The starting design was a nanobody set against an enamine/imine deaminase from Actinomycetes, where it sat on surface loops.

Target sequence: MLSETFSAPGAPAPAARYSPVVRRGPLLAVSGQVPFVPGRLDGPVPGFREQARAVFTHLRELLGTAGAAVSDVLMVRIYLAREEDFAAMNELFDEVFGEVAPARTTIWVQLPGGLLIEADVLAVVGA

Starting nanobody: QVQLQESGGGLVEAGGSLRLSCLGSGLSGRIDEMGWFRQAPGKEREFVASIFAYIDSTNYADSVKGRFTISRDNAKNTVYLQMSSLKPEDTAVYYCAGRNLAEPAVWGQGTQVTVSS

The predicted pose of the binder on its target:
Amino acid sequence: MLSETFSAPGAPAPAARYSPVVRRGPLLAVSGQVPFVPGRLDGPVPGFREQARAVFTHLRELLGTAGAAVSDVLMVRIYLAREEDFAAMNELFDEVFGEVAPARTTIWVQLPGGLLIEADVLAVVGA
Amino acid sequence: QVQLQESGGGLVEAGGSLRLSCLGSGLSGRIDEMGWFRQAPGKEREFVASIFAYIDSTNYADSVKGRFTISRDNAKNTVYLQMSSLKPEDTAVYYCAGRNLAEPAVWGQGTQVTVSS
Repeated sequence: MLSETFSAPGAPAPAARYSPVVRRGPLLAVSGQVPFVPGRLDGPVPGFREQARAVFTHLRELLGTAGAAVSDVLMVRIYLAREEDFAAMNELFDEVFGEVAPARTTIWVQLPGGLLIEADVLAVVGA
Repeated sequence: QVQLQESGGGLVEAGGSLRLSCLGSGLSGRIDEMGWFRQAPGKEREFVASIFAYIDSTNYADSVKGRFTISRDNAKNTVYLQMSSLKPEDTAVYYCAGRNLAEPAVWGQGTQVTVSS
């Protein structure tokens, strides 16, 4: 099947050098999602759980735009800024992916600008 | 101290275009999201557009999609709002705001945009 690209609320302007979601045949890749939420610029400073919920919500929404579901996810990569957030991340991960139990990598890295979490997924969808 | 200053407002006829600028100072290179809000007389402030510098993500209110474009020049610490196909309903004070996720947003003082019919 031909490569298809998808976008969702909050997607960058078309001058972007990457796509939020790319599908090629049965493979679907979702670019790293960060916890920015439209209209939230003037809200309170988000803690880890609020950031993590936003990231997982973005992943779910983008999967949906490409006709996929959480159950199609093969691999999740989680990038954390702080070691103390691991337990909370696992709790929220289980809420979203617990029944699916996809493969997962979790690493700790320096994330810019107060980001505490970023995540991407690889999914496999039917033809 | 982070400070934001808007410019580019003014009077324009319906159907016209206008470009707003928001210059940041004192940023220490740490503003990750910048955006525009507007407030018409007697109405609540509403979101217009925002941009995330390092992930190239933009967001727009439904009322301005397809007509407004937000962009950023990181070298100048400036965010632009290109407004096209302006309508009288776009008349408002436009406020720039910026933040990172560790701190509350900083606001500019606003610039008036008036669209005549």

Residues are numbered sequentially along each chain, not by an antibody scheme. The target's L41 lay among the binder's E33, F37, A97 and R99, with the binder's framework residues F37 and W107 against the neighbouring D42. CDR2 met the target's F36, P38 and P112, while CDR3 reached from its P35 to V45, P46, G114 and L115. All structures and binding outcomes here are computational estimates, and none has been measured. Each step was compared with the reference, meaning the best design up to that point.

The first step combined Y54L in CDR2 with A97M in CDR3. The tyrosine had rested on the target's P112, and the alanine on its L41. The pair was predicted to be harmful, and the starting design remained the reference. No reliable pose emerged. Losing a ring against proline or crowding L41 could each be responsible.

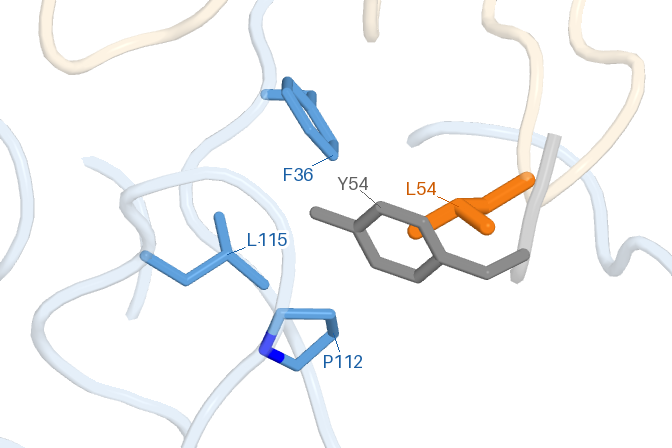
Y54L near the target's F36, P112 and L115, with the old side chain gray, the new one orange and target residues blue. Throughout, dashed lines are the polar contacts of just the one model drawn; the text counts only contacts that most of the models share.

Next came I55V, S57P and R99Y. In CDR2, I55 had grazed the target's Y18 and V34, and S57 its P12. R99 had lain against the target's L41 and hydrogen-bonded to the backbone of L41 and G43. Predicted affinity fell, and the swaps were dropped. The binder could not be placed with confidence. Tyrosine cannot reproduce arginine's spread of hydrogen bonds, though the other swaps may also have contributed.

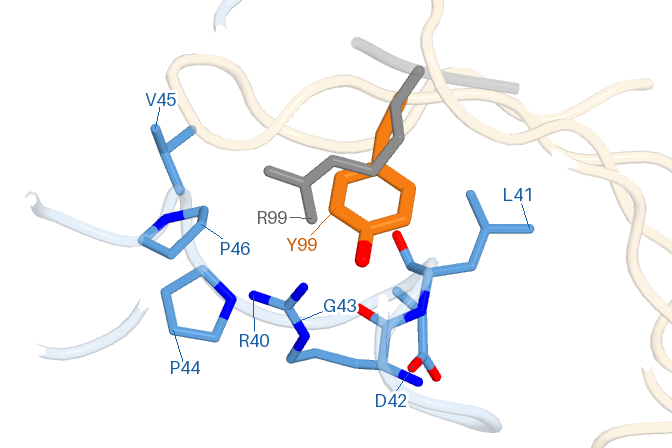
R99Y, laid onto the earlier pose, beside the target's loop from R40 to P46.

The third step made F52N, Y54V and P104W, at residues that had contacted the target's F36, P112 and V45, respectively. This was a predicted loss, with no dependable pose, and was discarded. Two aromatic rings had left CDR2 and a bulky one had replaced a loop-stiffening proline, so no single cause stood out.

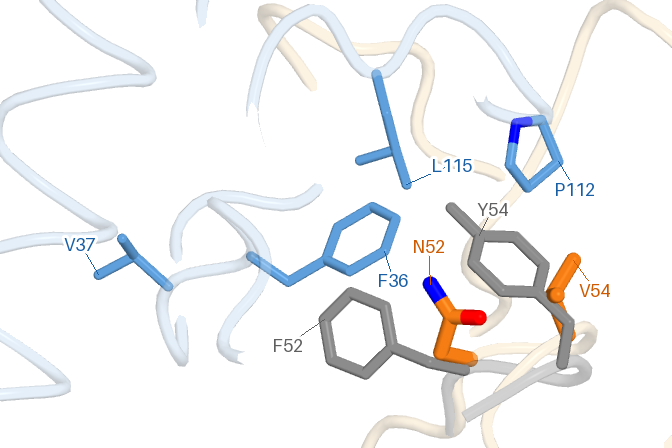
Y54V and F52N, laid onto the earlier pose, near the target's F36, V37 and P112.

D32L in CDR1 was then paired with N100L in CDR3. Both old residues had lightly touched the target's G113, and D32 also its F36 and G114. Computed binding went down, and neither swap was kept. The placement became uncertain. Glycines expose polar backbone, which may be a poor partner for leucine.

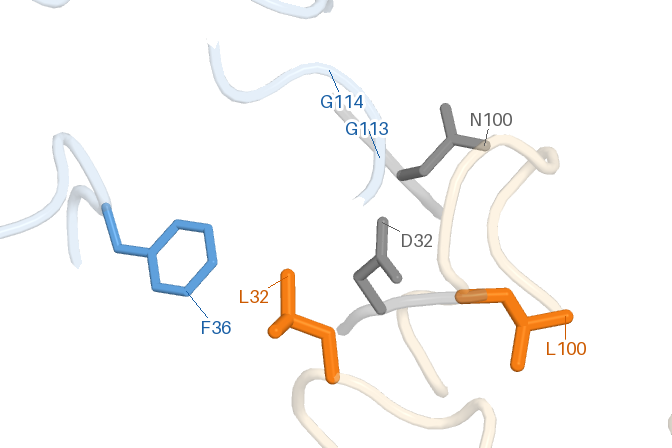
D32L and N100L near the target's F36, G113 and G114.

R99Y was tried again, now with L101F. R99 had bonded to the backbone of the target's L41 and G43, and L101 had nestled among its P35, F36, P46, G114 and L115. The combination was predicted to be harmful and was set aside. It gave no trustworthy pose, perhaps because the hydrogen bonds were lost or because a rigid ring fitted poorly in the leucine's place.

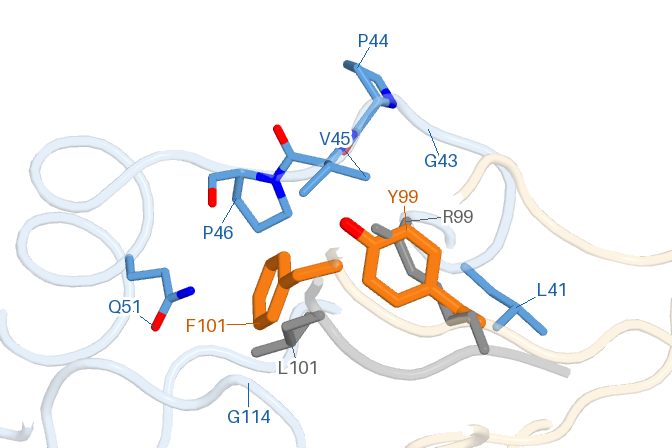
L101F and R99Y, laid onto the earlier pose, with the target's L41, G43, P46 and G114.

A102V changed a CDR3 residue that had only brushed the target's V45 and G114. Predicted affinity fell, so the reference stood. The model did not settle on a pose, and such faint starting contacts do not explain why.

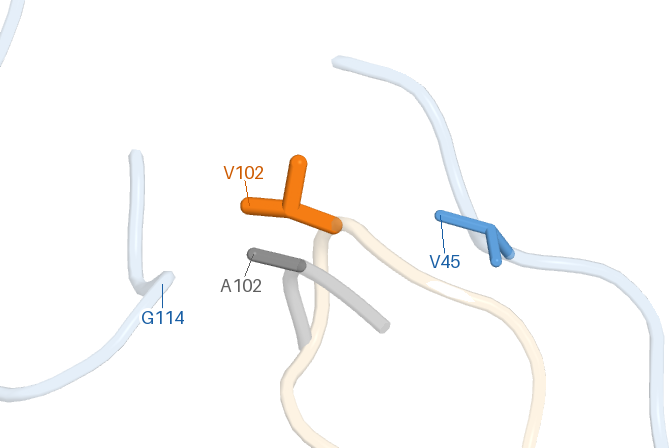
A102V beside the target's V45 and G114.

The seventh step made S57Y and N59H in CDR2, where the serine had skimmed the target's P12 and the asparagine had leaned on its P38. The pair was predicted to be harmless but brought no advantage, and was not adopted. Y57 lay against the target's P12, P14, Y18 and V34 and hydrogen-bonded to Y18. H59 stayed on P38, and the binder's D56 reached the target's A15. Extra contact at this edge evidently need not improve the prediction.

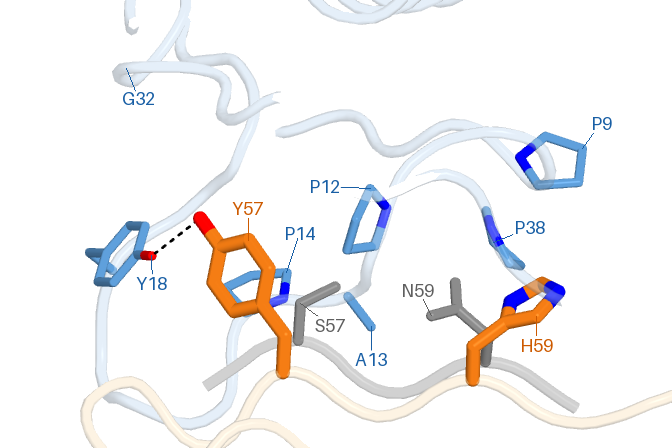
S57Y and N59H near the target's P12, P14, Y18 and P38.

N59I then tested the residue on the target's P38 alone. Computed binding held about level, and the reference was unchanged. Isoleucine also rested on P38. The binder's R99 gained a hydrogen bond to the backbone of the target's P44, while its E33 lost contact with the target's F36. Position 59 appeared to accept either polar or nonpolar side chains.

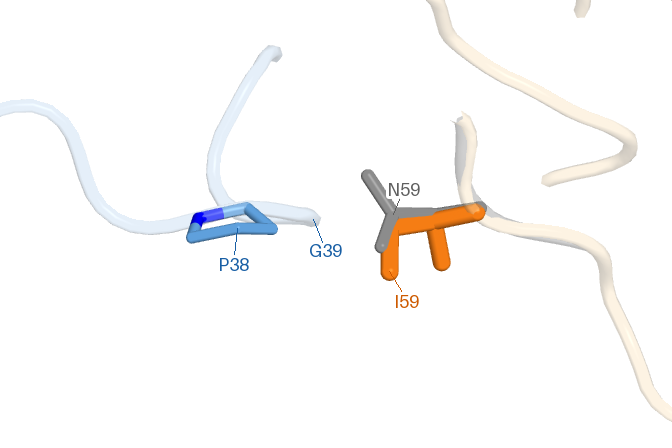
N59I beside the target's P38 and G39, with the old binder laid onto the new pose.

L101V shortened the side chain lodged among the target's P35, F36, P46, G114 and L115. The result was a predicted loss, and leucine was retained. No convincing pose was found. Valine is equally nonpolar but branches closer to the backbone, so reach and shape probably mattered here.

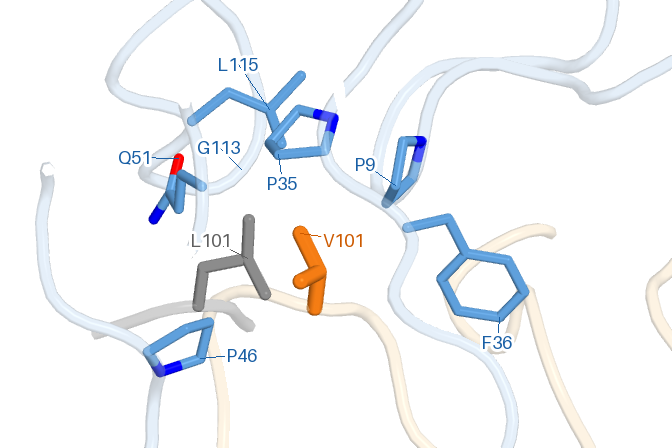
L101V among the target's P35, F36, P46 and L115.

R99I replaced, on its own, the arginine that had packed against the target's L41 and bonded to the backbone of L41 and G43. It was predicted to be harmful and was not kept. The pose was again unreliable. Isoleucine offers a greasy surface but no side-chain hydrogen bonds. Together with both tyrosine variants, this suggested that the loop's backbone carbonyls favor a long donor.

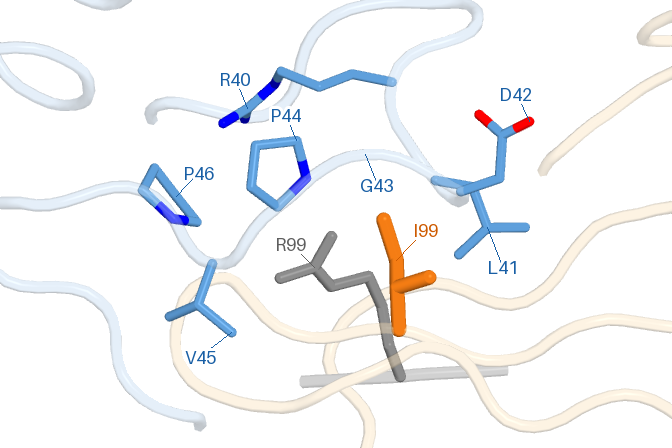
R99I, laid onto the earlier pose, along the target's loop from R40 to P46.

A102T revisited the alanine at the fringe of the target's V45 and G114. It was predicted to be harmless, without displacing the reference. Threonine made the same faint contacts, and the binder's R99 added a hydrogen bond to the backbone of the target's P44. Since threonine is close to valine in size, the earlier predicted loss may have reflected polarity more than bulk.

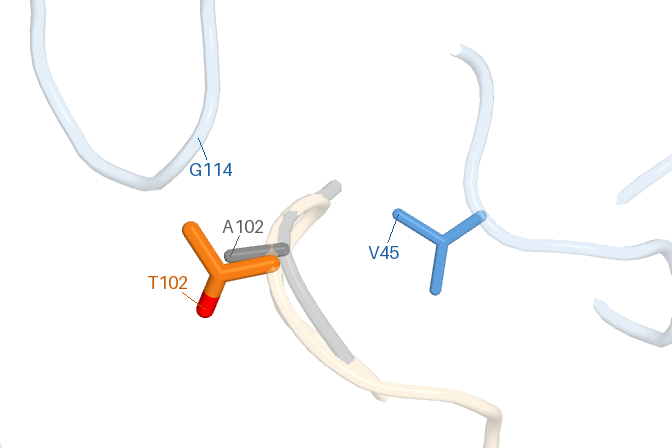
A102T beside the target's V45 and G114.

D32S altered the CDR1 aspartate that had lightly touched the target's F36, G113 and G114. Predicted affinity rose sharply, and this design became the reference. Serine packed against F36. A negative charge is probably costly beside an aromatic ring and backbone carbonyls, and serine removed it while remaining small and polar. That would also fit the predicted loss with the bulkier leucine, although that swap was never tested alone.

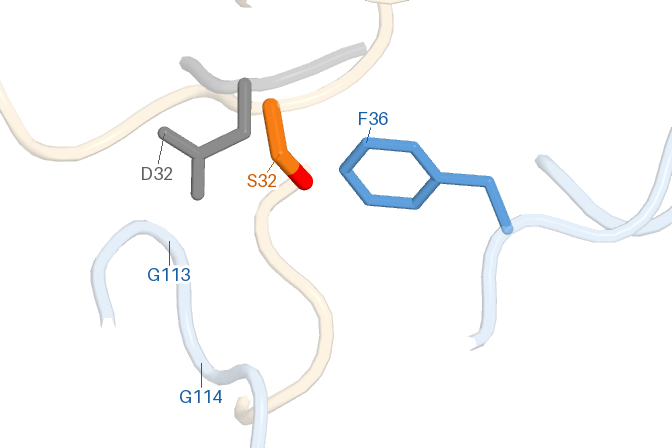
D32S beside the target's F36, G113 and G114.

Y54F, D56G and A102S were made on that background. Y54 by then lay on the target's P112 and G113, while D56 barely reached its A15, and A102 its V45 and G114. The set was predicted to be helpful, and all three entered the reference. F54 kept the tyrosine's contacts and added the target's F36. G56 had no lasting contact, S102 stayed peripheral, and the binder's L101 gained the target's Q51. A ring without its hydroxyl may suit this nonpolar patch, and shedding another charge may have helped, but the credit cannot be divided.

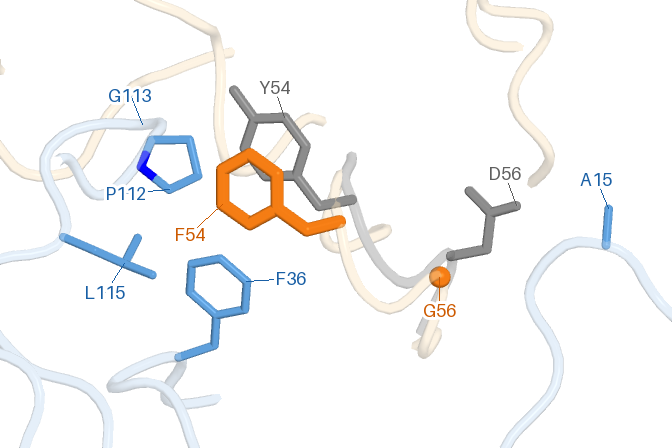
Y54F and D56G with the target's A15, F36, P112 and G113.

R30S in CDR1 came with E103R in CDR3. The old residues had only grazed the target's G113 and V45, respectively. Computed binding went up, and both swaps were carried forward. S30 skimmed the target's P112 and G113, R103 remained at the edge of V45, and the binder's F52 gained the target's V37. Meanwhile S32 lost a hydrogen bond to the G113 backbone, and L101 lost the target's Q51 and L115. These contacts do not account for the predicted gain, though the redistribution of charge might.

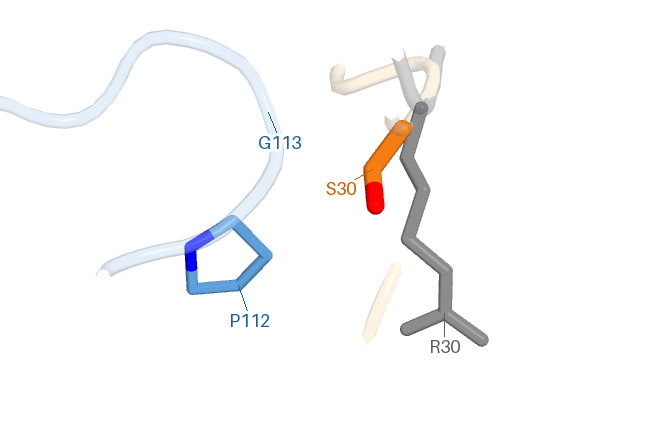
R30S near the target's P112 and G113.

G98F put a ring on a CDR3 glycine that had scarcely touched the target's L41. The predicted loss was large, and glycine stayed. F98 still hardly met L41. The binder's S32 came off the target's F36 and G113, and F52 off V37, while the binder's I31 moved onto F36 and P112 and its E33 bonded to the backbone of the target's G39. The ring probably displaced the binder's own loops without adding useful contact.

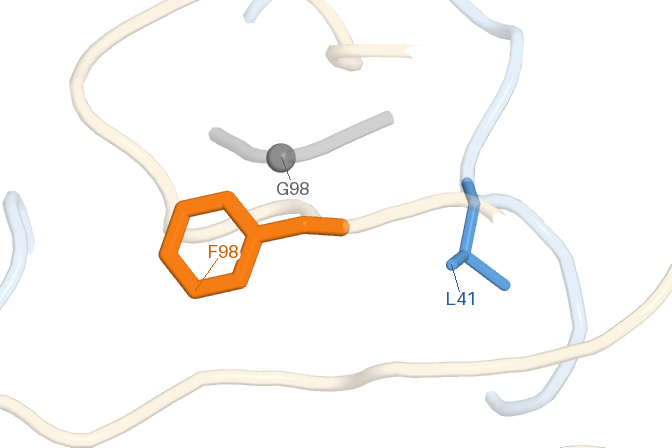
G98F near the target's L41.

E33I replaced the CDR1 glutamate lying against the target's L41. Predicted affinity fell steeply, and the swap was rejected. I33 touched both F36 and L41 on the target, but the pose shifted. The binder's F47 gained the target's P38 and G39, and S32 regained its bond to the G113 backbone, whereas F52 lost V37 and F54 lost F36 and G113. Glutamate may have helped hold the orientation in which the CDR2 rings packed well.

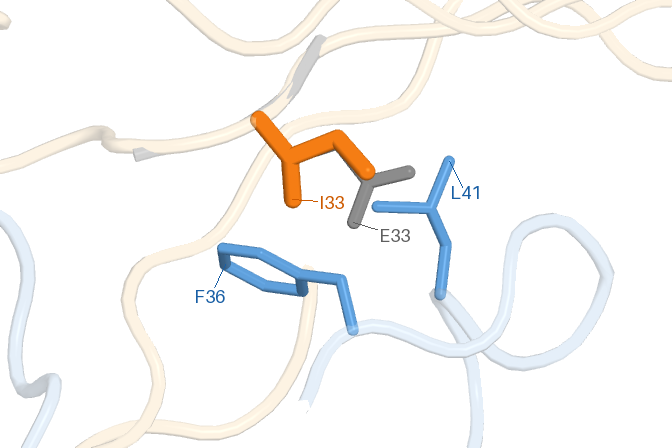
E33I beside the target's F36 and L41, with the old binder laid onto the new pose.

N59L and R103Y followed, where the asparagine had rested on the target's P38 and the arginine had brushed its V45. Computed binding went down, leaving the reference as it was. Both new residues kept those contacts, but the binder's F52 lost the target's V37, and its A105 lost L41. The earlier tolerance at position 59 casts some suspicion on R103Y, though neither swap was isolated.

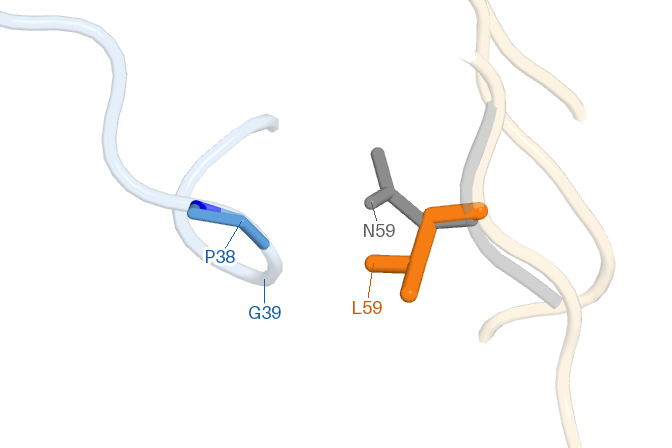
N59L beside the target's P38 and G39.

G35Y was combined with F54L. The CDR1 glycine had been in marginal contact with the target's L41, and the phenylalanine had covered its F36, P112 and G113. The pair was predicted to be very harmful and was discarded. No credible pose remained. Tyrosine may have crowded the space around L41. Every variant lacking a ring at position 54 had also shown a predicted loss, though always alongside other swaps.

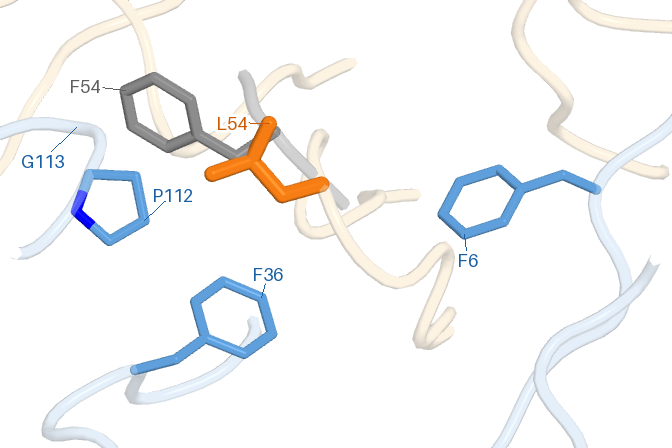
F54L with the target's F36, P112 and G113.

The best design overall was the reference from the fourteenth step, carrying R30S, D32S, Y54F, D56G, A102S and E103R. Its predicted binding was far better than that of the start, and its interface was modelled with confidence.

Final nanobody: QVQLQESGGGLVEAGGSLRLSCLGSGLSGSISEMGWFRQAPGKEREFVASIFAFIGSTNYADSVKGRFTISRDNAKNTVYLQMSSLKPEDTAVYYCAGRNLSRPAVWGQGTQVTVSS

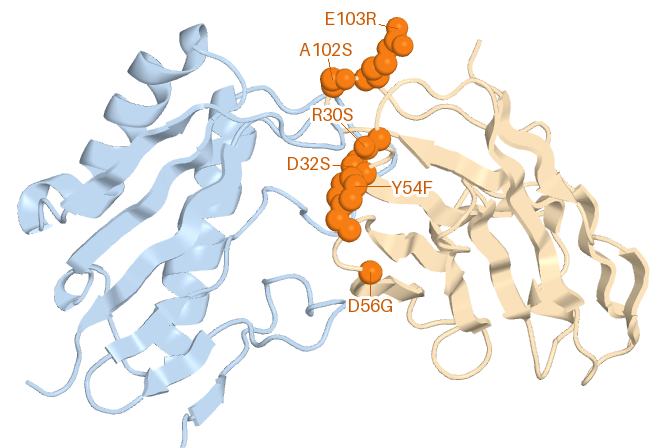
The final complex, with the target pale blue, the binder pale orange and side chains that differ from the start as orange spheres.

On this target, the predictions favor a binder that grips two neighbouring patches. Around the target's L41 and D42, the binder's E33, F37, A97, A105 and W107 supply the packing, and arginine at 99 hydrogen-bonds to the backbone of the target's R40, L41 and G43. Around the target's F36 and its loop from P112 to G114, the predictions favor a small, uncharged polar residue at binder position 32, leucine at 101 and, less certainly, aromatic rings at 52 and 54. L101 also reaches the target's P46 and makes a backbone hydrogen bond with G113. Binder position 59 appears tolerant, and a large side chain at 57 brought no evident benefit. The predictions argue against replacing R99, shortening L101, putting isoleucine at 33 or valine at 102, and adding bulk at G98 or possibly G35.